# Walking an interface: a minibinder against an eIF5A-like domain

The target is the translation initiation factor 5A-like N-terminal domain-containing protein from Microsporidia. The binder is a 74-residue minibinder, changed a few residues at a time. Every replacement was made in the parent sequence, meaning the best design up to that point.

Target sequence: MAISEEEFDSSVNANTLKEKTVIVADADRKDYVRITSVTKVKTGKHGAAKVMISGKNIRTNLKAEMSFSGGSKVYVVIPVKKTYVLVDFDEEEDCIYADPLISTGYTEMETLHCNEIEKDRVKLLLETIKSAGEDAVIQFATVSCPGMVLLEEIAVVGSKRSVPKRARG

Starting binder sequence: EFIVIFAFNDEGEVARVEIELDGQTITIEVDDEAQQAEILKAVFALLRRYLRRRRRRRRRRRRRRGRRRRRRRR

Predicted starting complex, target first:
């Protein structure tokens, strides 16, 4: 089990949901929502309590509104943060090979599938790879939930070209 | 040596570009989409200009790498 999709970390009653918690909005679509507000309301003629959630989908950044019955179980995830050093990009497989930049023991190169990453962020990474050339080191930071990877930062570390401060040689 | 960092905001857009050059740090805050496009274009031009690039044809990338190859099971 070198690389495995994390199971959902826990479940809670909807009544205990609070801001900044990340919940599973749709397990099949891999939609996760970071809560920005929670409101309890009564609906219907008999005043059944509901928990209204507003937040943002982590992958798409679109606003999301959801409601739950007050006693419903809601699955919660704790997003995993990692930093990687880019090893290669495989155009045929549409995947990114990268070494984790972590201090815990021996690790193997990981494969990140571009279909799990937002297209605009993959596009930026690819343009960065093309622009950085062979000698630059590209690092990137991710936040992941089961089946979903979000690029947070892309860094290029390189040496400047020799400036033409001397006579042409 | 220099460093360029692209950071995303909660909206999924590049919100900040940090450039470290010769011990100085330049931070560019990106406030709208048109500004983002112009800034990214300039930053990529900077990368192409200042990073060490070969004038010769780039050597072919190996299809098989020494560390690990991807193979489908049959």
């Amino acid at each position: 089990m070198a690389i495995s999709e994390e199971e959902f970390d826990s479940s809670v009653n909807a009544n205990t949901l609070k801001e900044k918690t990340v919940i599973v909005a749709d397990a099949d679509r891999k939609d996760y929502v970071r809560i920005t507000s929670v409101t309890k309301v009564k609906t219907g003629k008999h005043g059944a309590a509901k928990v209204m959630i507003s937040g943002k989908n982590i992958r798409t950044n679109l606003k999301a509104e959801m409601s739950f019955s007050g006693g419903s179980k809601v699955y919660v995830v704790i997003p995993v943060k990692k930093t990687y050093v880019l090893v290669d990009f495989d155009e045929e497989e549409d995947c990114i090979y990268a070494d984790p930049l972590i201090s815990t023991g021996y690790t193997e190169m990981e494969t990140l599938h571009c279909n799990e990453i937002e297209k605009d962020r993959v596009k930026l990474l690819l343009e960065t790879i093309k622009s950085a050339g062979e000698d630059a080191v590209i690092q990137f930071a991710t936040v992941s939930c089961p089946g979903m990877v979000l690029l947070e930062e892309i860094a290029v570390v390189g040496s400047k070209r020799s400036v033409p401060k001397r006579a042409r040689g | 040596e220099f460093i360029v960092i692209f950071a995303f905001n909660d909206e999924g857009e590049v919100a900040r570009v940090e450039i470290e050059l010769d011990g100085q740090t330049i931070t560019i805050e990106v406030d709208d989409e048109a500004q983002q496009a112009e800034i990214l274009k300039a930053v990529f031009a900077l990368l192409r200009r200042y990073l060490r690039r070969r004038r010769r044809r780039r050597r072919r990338r190996r299809r098989r790498r020494g560390r690990r190859r991807r193979r489908r099971r049959r």

The starting design sat on the target in two parts. Its first strand, binder residues 2 to 8, ran beside the target strand from Leu151 to Gly158, with backbone hydrogen bonds from Phe2, Val4, Phe6 and Phe8. Its helix placed Leu40, Phe44 and Leu47 against the target helix that includes Leu124, Glu127, Thr128 and Ser131. Phe8 reached both parts, touching Arg121 and Leu124 as well as Leu151, Glu152 and Ile154. After the helix came an arginine-rich tail, whose first residues lay near target loop residues such as Glu134.

The structures and the outcomes below are all computed, not measured: each verdict on binding reflects how a structure prediction model judged the interface.

## Step 1: Leu47→Gln, Leu51→Met and Arg53→Leu

Computationally, the binder carrying Leu47→Gln, Leu51→Met and Arg53→Leu bound far less favorably than the parent sequence, which stayed in place. In the parent, Leu47 on the helix rested against the target's Ser131 and Val156, Leu51 sat among Ala132, Ala136 and Gly158, and Arg53 hydrogen-bonded to the backbone of Lys130. The model found no dependable placement for the variant, so its new contacts cannot be read. One plausible factor is the polar Gln at a greasy position, but the three changes were not separated.

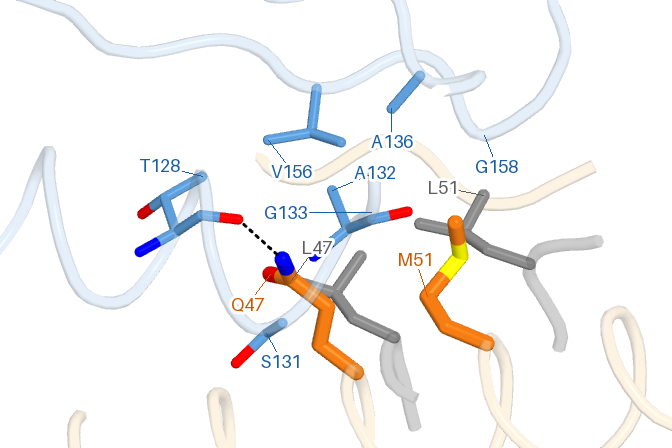
Close-up of Leu47→Gln and Leu51→Met near target residues Ser131, Ala132, Ala136 and Val156, with the old side chains gray, the new ones orange and the target's residues blue. Throughout, dashed lines are the polar contacts of just the one model drawn; the discussion ignores those that don't recur across predictions.

## Step 2: Phe8→Trp and Phe44→Ser

Computed Phe8→Trp and Phe44→Ser vs. the parent sequence: the outcome was negative for binding, and the parent was kept. Phe8, on the binder's strand, had touched five target residues, while Phe44, on the helix, had covered Leu124, Glu127 and Thr128. Again the variant had no trustworthy pose. Ser is small and polar, so it probably could not replace Phe44's greasy surface; whether Trp8 also hurt is unknown.

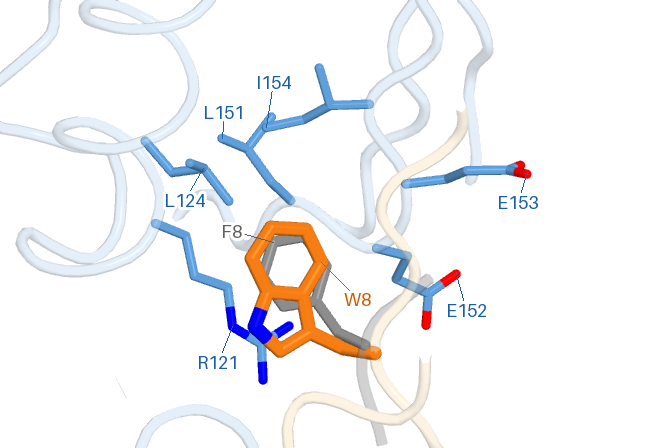
Close-up of Phe8→Trp with target residues Arg121, Leu124, Leu151, Glu152 and Ile154.

## Step 3: Asp10→Ser

The takeaway for Asp10→Ser: predicted binding improved by a large margin, and the variant became the new parent sequence. Asp10, in the loop after the first strand, had only grazed the target's Lys56 and Asn61; Ser10 grazed Asn61 and Arg121. The whole binder shifted. Glu11 gave up its salt bridge with Lys56 and settled against Asn61, while Phe44 gained contact with Ser131. These modest exchanges do not fully explain so large a gain.

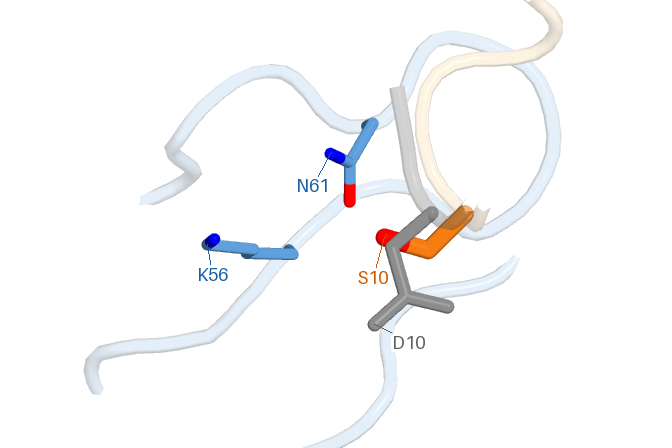
Close-up of Asp10→Ser with target residues Lys56 and Asn61.

## Step 4: Phe8→Tyr

Computationally, the binder carrying Phe8→Tyr bound far less favorably than the parent sequence, which was retained. This replacement was made alone, so the loss belongs to it. Tyr8 kept the backbone pairing with Glu152 and still touched Arg121, Leu124 and Leu151, but it lost Ile154. Tyr is Phe with an added polar hydroxyl, which may suit this largely greasy spot poorly. Nearby, Glu11 exchanged its packing on Asn61 for a hydrogen bond from its own backbone.

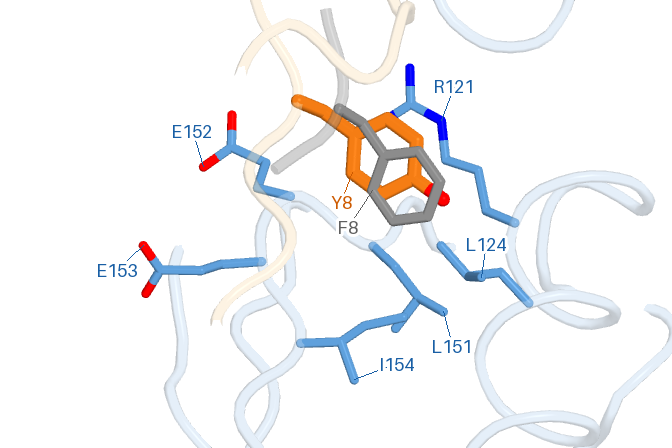
Close-up of Phe8→Tyr with target residues Arg121, Leu124, Leu151, Glu152 and Ile154.

## Step 5: Ser10→Pro and Phe44→Glu

Computed Ser10→Pro and Phe44→Glu vs. the parent sequence: the outcome was negative for binding, so neither was carried forward. Pro10 gained a backbone hydrogen bond to the target's Arg121. Phe44, however, had covered Leu124, Glu127, Thr128 and Ser131, and Glu44 only grazed Ser131. The pose moved, and Leu47 lost Val156. A charged side chain is a poor substitute for a greasy ring here, and it brings a negative charge toward a surface containing Glu127; that is a likely reason, though the pair was tested together.

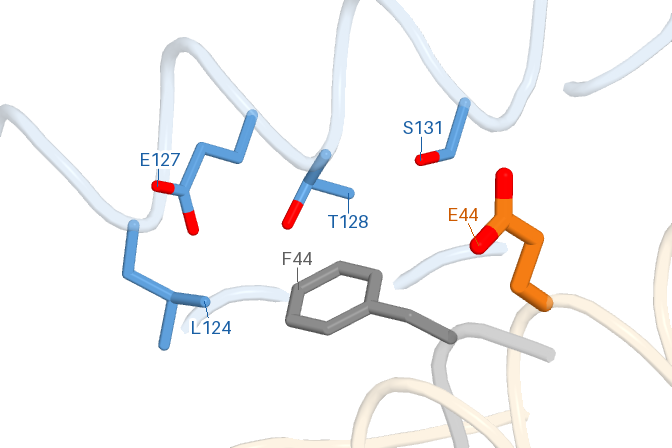
Close-up of Phe44→Glu with target residues Leu124, Glu127, Thr128 and Ser131.

## Step 6: Phe2→Asn, Leu47→Ala and Arg52→Leu

The takeaway for Phe2→Asn, Leu47→Ala and Arg52→Leu: predicted binding deteriorated severely, and the parent sequence stood. Phe2, at the start of the strand, had paired with and packed against Gly158. Leu47 had rested on Val156, and Arg52, just past the helix, had made no lasting contact. With no reliable pose for the variant, the contacts cannot assign blame. Two greasy side chains were replaced by a polar one and a smaller one, which may have weakened the grip at both places.

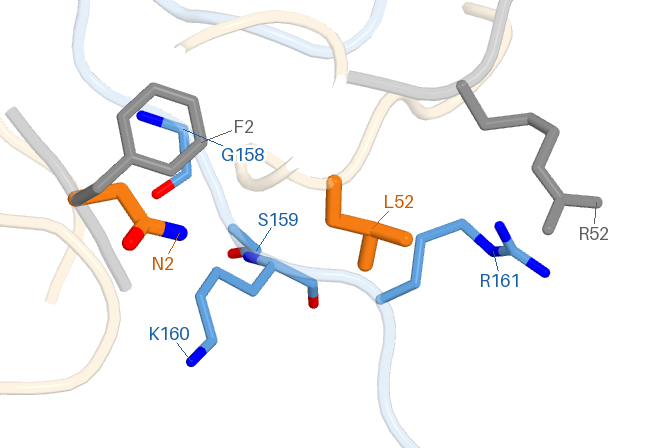
Close-up of Phe2→Asn and Arg52→Leu, with the variant laid onto the earlier design's pose, near target residues Gly158, Ser159, Lys160 and Arg161.

## Step 7: Phe8→Tyr, Glu11→Thr and Arg52→Asp

Computationally, the binder carrying Phe8→Tyr, Glu11→Thr and Arg52→Asp bound less favorably than the parent sequence, which remained the reference. Tyr8 now kept Ile154 but lost Leu124, and its side chain hydrogen-bonded to the backbone of Arg121. Thr11 still packed on Asn61, and Asp52, like Arg52, had no steady partner. Arg54 gained a hydrogen bond to the backbone of Ser159. The new hydrogen bonds evidently did not offset the changes, and Tyr8, already costly alone, is the likeliest contributor.

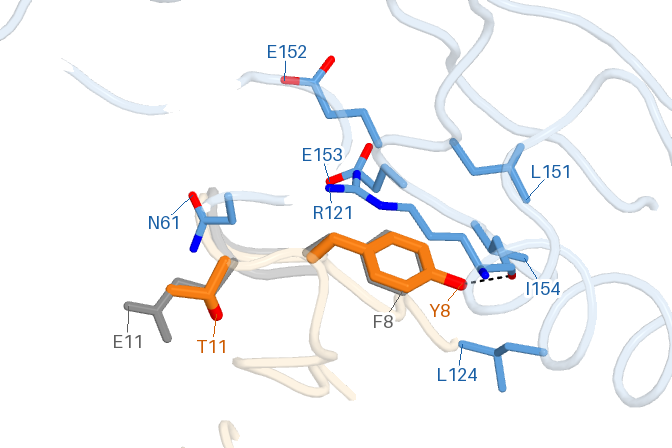
Close-up of Phe8→Tyr and Glu11→Thr with target residues Asn61, Arg121, Leu124, Glu152 and Ile154.

## Step 8: Glu1→Leu and Phe44→His

Computed Glu1→Leu and Phe44→His vs. the parent sequence: the outcome was negative for binding, and the parent was unchanged. Glu1, at the chain's start, had brushed Gly158, Ser159 and Lys160; Leu1 brushed Val157 and Gly158. His44 gained a hydrogen bond to Thr128 but lost Leu124. The shifted pose added backbone bonds from Tyr50 and Arg52, yet Phe2 and Glu11 lost their packing on Gly158 and Asn61. His is more polar than Phe, which may explain the lost contact with Leu124.

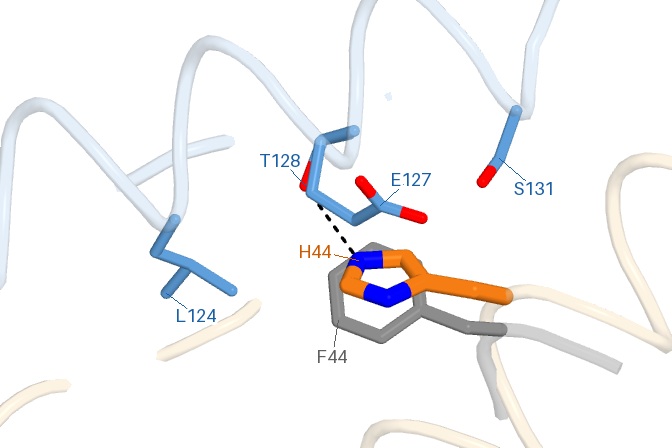
Close-up of Phe44→His with target residues Leu124, Glu127, Thr128 and Ser131.

## Step 9: Ile5→Thr, Phe44→Leu and Leu47→Tyr

The takeaway for Ile5→Thr, Phe44→Leu and Leu47→Tyr: predicted binding deteriorated by a wide margin, so the parent sequence was kept. Ile5 had packed on Glu153 from the strand, while Phe44 and Leu47 had lined the helix side, the latter against Val156. The model could not place this variant convincingly. All three changes altered size or polarity at contacting positions, but nothing here shows which mattered most.

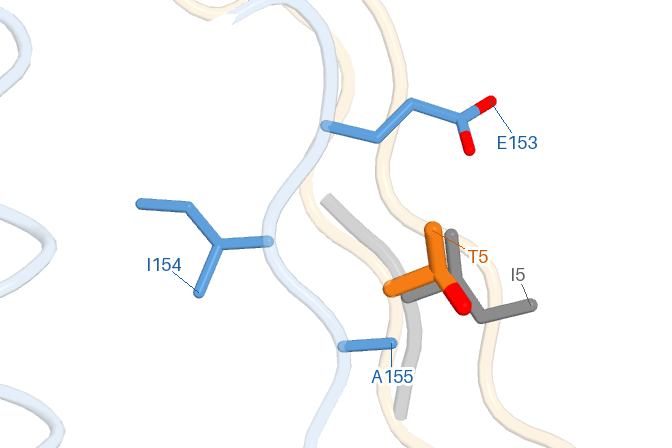
Close-up of Ile5→Thr with target residues Glu153, Ile154 and Ala155.

## Step 10: Val4→Phe and Asn9→Tyr

Computationally, the binder carrying Val4→Phe and Asn9→Tyr bound far less favorably than the parent sequence, which carried on. Val4 had paired with Val156 through its backbone, and Asn9 had lightly touched Arg121. Both new side chains are large aromatics, and their bulk may have disturbed the strand's fit. That remains a guess, because the variant had no dependable pose.

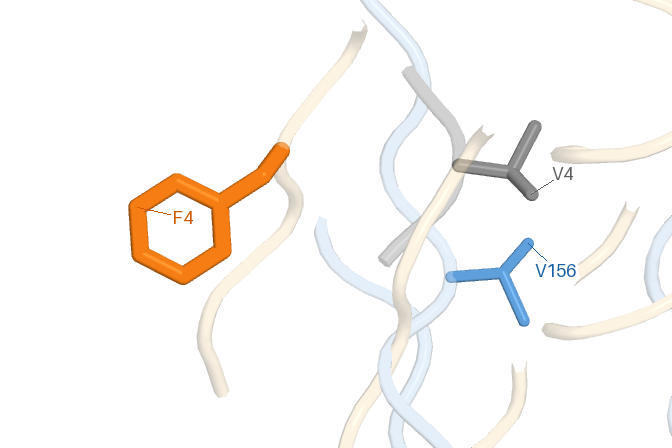
Close-up of Val4→Phe, with the variant laid onto the earlier design's pose, near target residue Val156.

## Step 11: Arg48→Lys, Arg54→Lys and Arg65→Asn

Computed Arg48→Lys, Arg54→Lys and Arg65→Asn vs. the parent sequence: the outcome was flat for binding, and the parent was retained. Lys48 packed on Ser131 just as Arg48 had. Lys54 lightly touched Ser159, where Arg54 had found no lasting contact, and residue 65 in the tail was clear of the target either way. Two of the replacements preserved positive charge and the third changed a residue without a partner, which fits the small effect.

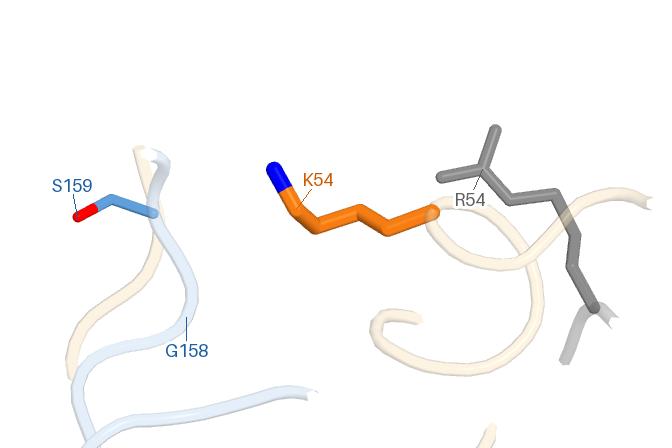
Close-up of Arg54→Lys, with the old binder laid onto the new pose, near target residues Gly158 and Ser159.

## Step 12: Glu1→Gln, Phe6→Leu and Phe44→Ala

The takeaway for Glu1→Gln, Phe6→Leu and Phe44→Ala: predicted binding deteriorated heavily, and the parent sequence held its place. Phe6 had packed on Leu124 and Ile154 while pairing with Ile154's backbone, and Phe44 had covered four helix residues. Glu1 had made only light contacts. No credible pose emerged, but losing two aromatic rings from the greasy core is a reasonable suspect.

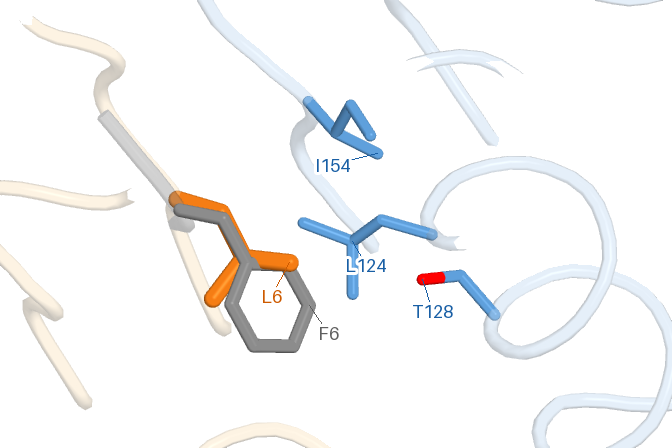
Close-up of Phe6→Leu with target residues Leu124, Thr128 and Ile154.

## Step 13: Glu1→Pro, Phe2→Leu and Phe44→Tyr

Computationally, the binder carrying Glu1→Pro, Phe2→Leu and Phe44→Tyr bound less favorably than the parent sequence, which was not replaced. Tyr44 kept all of Phe44's packing and added side-chain hydrogen bonds to Thr128 and to the backbone of Leu124. Leu2 kept its backbone pairing with Gly158 but no longer packed there, and Pro1 touched only Gly158. The smaller side chain at position 2 may have cost something, though the contacts leave the result only partly explained.

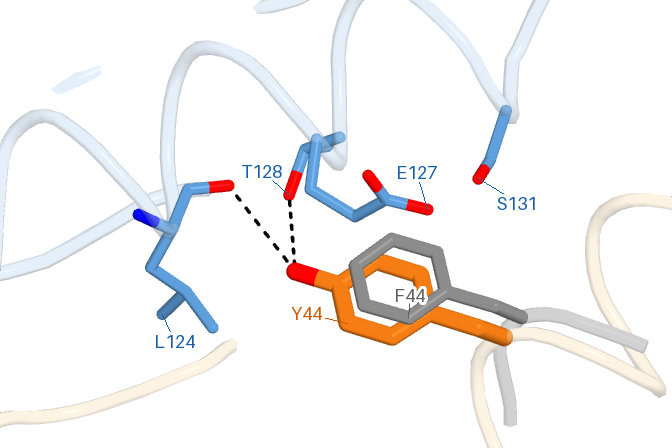
Close-up of Phe44→Tyr with target residues Leu124, Glu127, Thr128 and Ser131.

## Step 14: Val4→Ile, Ala7→Arg and Gln36→Ala

Computed Val4→Ile, Ala7→Arg and Gln36→Ala vs. the parent sequence: the outcome was positive for binding, and all three were carried forward. Ile4 preserved the backbone pairing with Val156. Ala7 had only skimmed Glu152 and Glu153, whereas Arg7 formed a salt bridge with Glu153. Residue 36 on the helix had no steady partner before or after. Opposite charges meeting at Glu153 is the clearest visible gain, but the three were not tested apart.

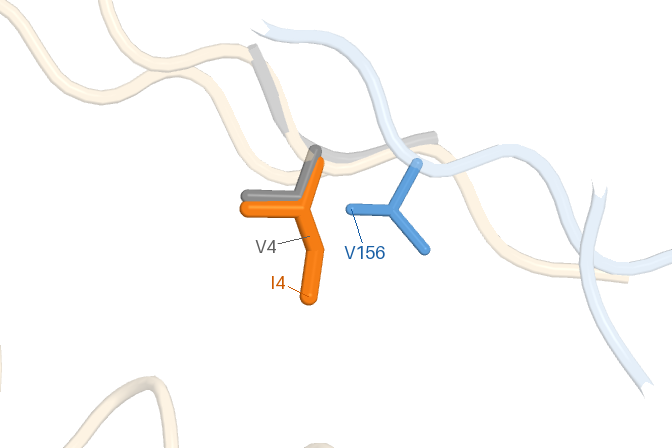
Close-up of Val4→Ile with target residue Val156.

## Step 15: Leu40→Met and Leu47→Met

The takeaway for Leu40→Met and Leu47→Met: predicted binding improved, and the pair entered the new parent sequence. Met40 still packed on Leu124. Leu47 had by now only skimmed Ser131, Ala132 and Val156, while Met47 packed firmly on Ala132. Phe2 lost its packing on Gly158. Met is greasy and flexible, which may have helped it settle at position 47, though the share owed to each replacement is unknown.

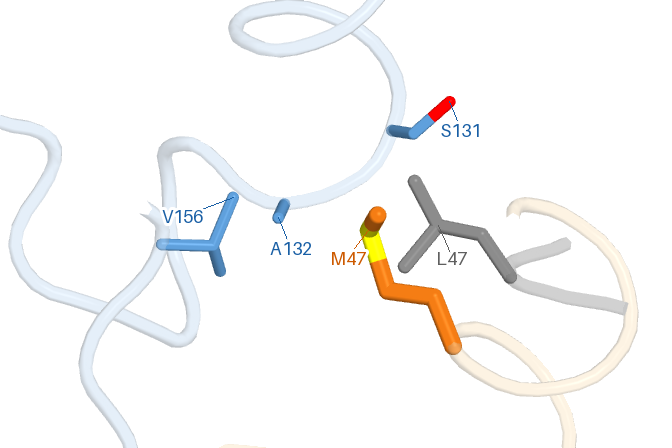
Close-up of Leu47→Met with target residues Ser131, Ala132 and Val156.

## Step 16: Phe8→Leu

Computationally, the binder carrying Phe8→Leu bound far less favorably than the parent sequence, which was kept. Leu8 retained its backbone pairing with Glu152 and touched Arg121, Leu124 and Leu151, but not Ile154. Phe6 and Met40 both lost Leu124, and Leu51 lost Asp135. Leu is greasy but lacks the aromatic ring, and that missing surface probably loosened the surrounding packing.

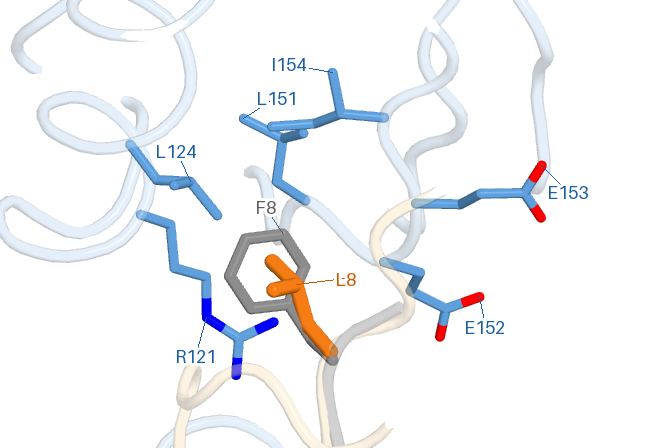
Close-up of Phe8→Leu with target residues Arg121, Leu124, Leu151, Glu152 and Ile154.

## Step 17: Phe44→Leu and Arg53→Gln

Computed Phe44→Leu and Arg53→Gln vs. the parent sequence: the outcome was strongly negative for binding, and the parent remained. Leu44 held only Thr128 of Phe44's four partners. Arg53 had formed a salt bridge with Asp135, despite lying near the like-charged Arg161; uncharged Gln53 made no steady contact. The pose shifted, giving Phe2 and Met47 contact with Val156 but breaking Asp22's salt bridge with Lys160. Lost ring surface and lost charge pairing both fit the decline.

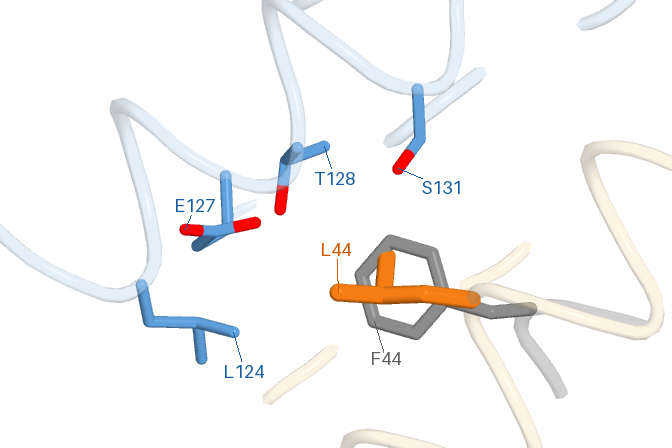
Close-up of Phe44→Leu with target residues Leu124, Glu127, Thr128 and Ser131.

## Step 18: Ile5→Leu, Arg52→Asp and Arg53→Thr

The takeaway for Ile5→Leu, Arg52→Asp and Arg53→Thr: predicted binding deteriorated, and the parent sequence stayed. Leu5 kept Glu153 and added Ala155. Asp52 kept the backbone pairing with Ser159 but lost Arg52's packing on Ser159 and Arg161. Thr53, being uncharged, could not keep the salt bridge with Asp135, a likely part of the loss. Arg54's backbone bond to Asp135 also disappeared.

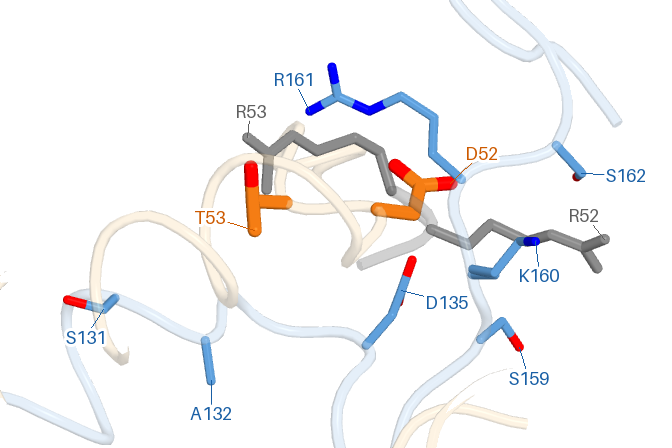
Close-up of Arg52→Asp and Arg53→Thr with target residues Asp135, Ser159, Lys160 and Arg161.

## The final design and what this target wants

The best design overall was the one from Step 15, carrying Val4→Ile, Ala7→Arg, Asp10→Ser, Gln36→Ala, Leu40→Met and Leu47→Met. It was predicted to bind far better than the starting design.

Final binder sequence: EFIIIFRFNSEGEVARVEIELDGQTITIEVDDEAQAAEIMKAVFALMRRYLRRRRRRRRRRRRRRGRRRRRRRR

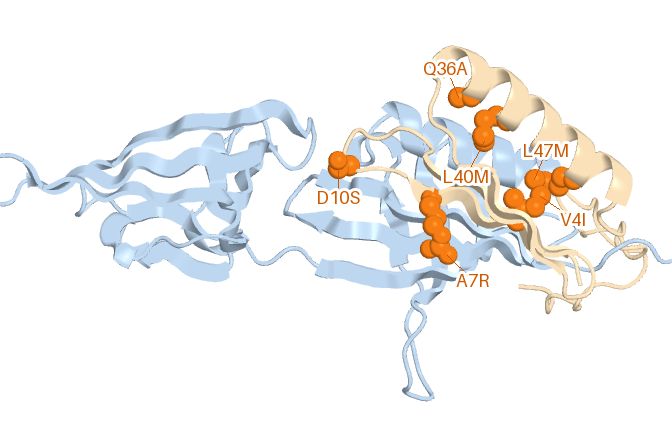
The whole final complex, with the target pale blue, the binder pale orange and the side chains that differ from the start shown as orange spheres.

The predictions favor a binder strand paired with target residues Leu151 to Gly158, backed by a greasy helix face. Position 8 carries the firmest lesson: keep Phe, since Tyr and Leu each failed alone; Trp failed only alongside another change. Phe also looks best at position 44, where Ser, Glu, His, Leu, Ala and Tyr all appeared in losing combinations, though never alone. Phe2 and Phe6 deserve the same caution, on thinner evidence.

At position 4, Ile fared well in company and bulky Phe did not. At 47, Met is favored over Gln, Ala or Tyr, again only from combinations. Arg7 suits Glu153, and Arg53 suits Asp135, so avoid giving up those charges without a reason. Ser10 is strongly favored over Asp, even though the contacts do not fully say why. Lys seems an acceptable stand-in for Arg at 48 and 54. Above all, new hydrogen bonds did not reliably make up for disturbed greasy packing.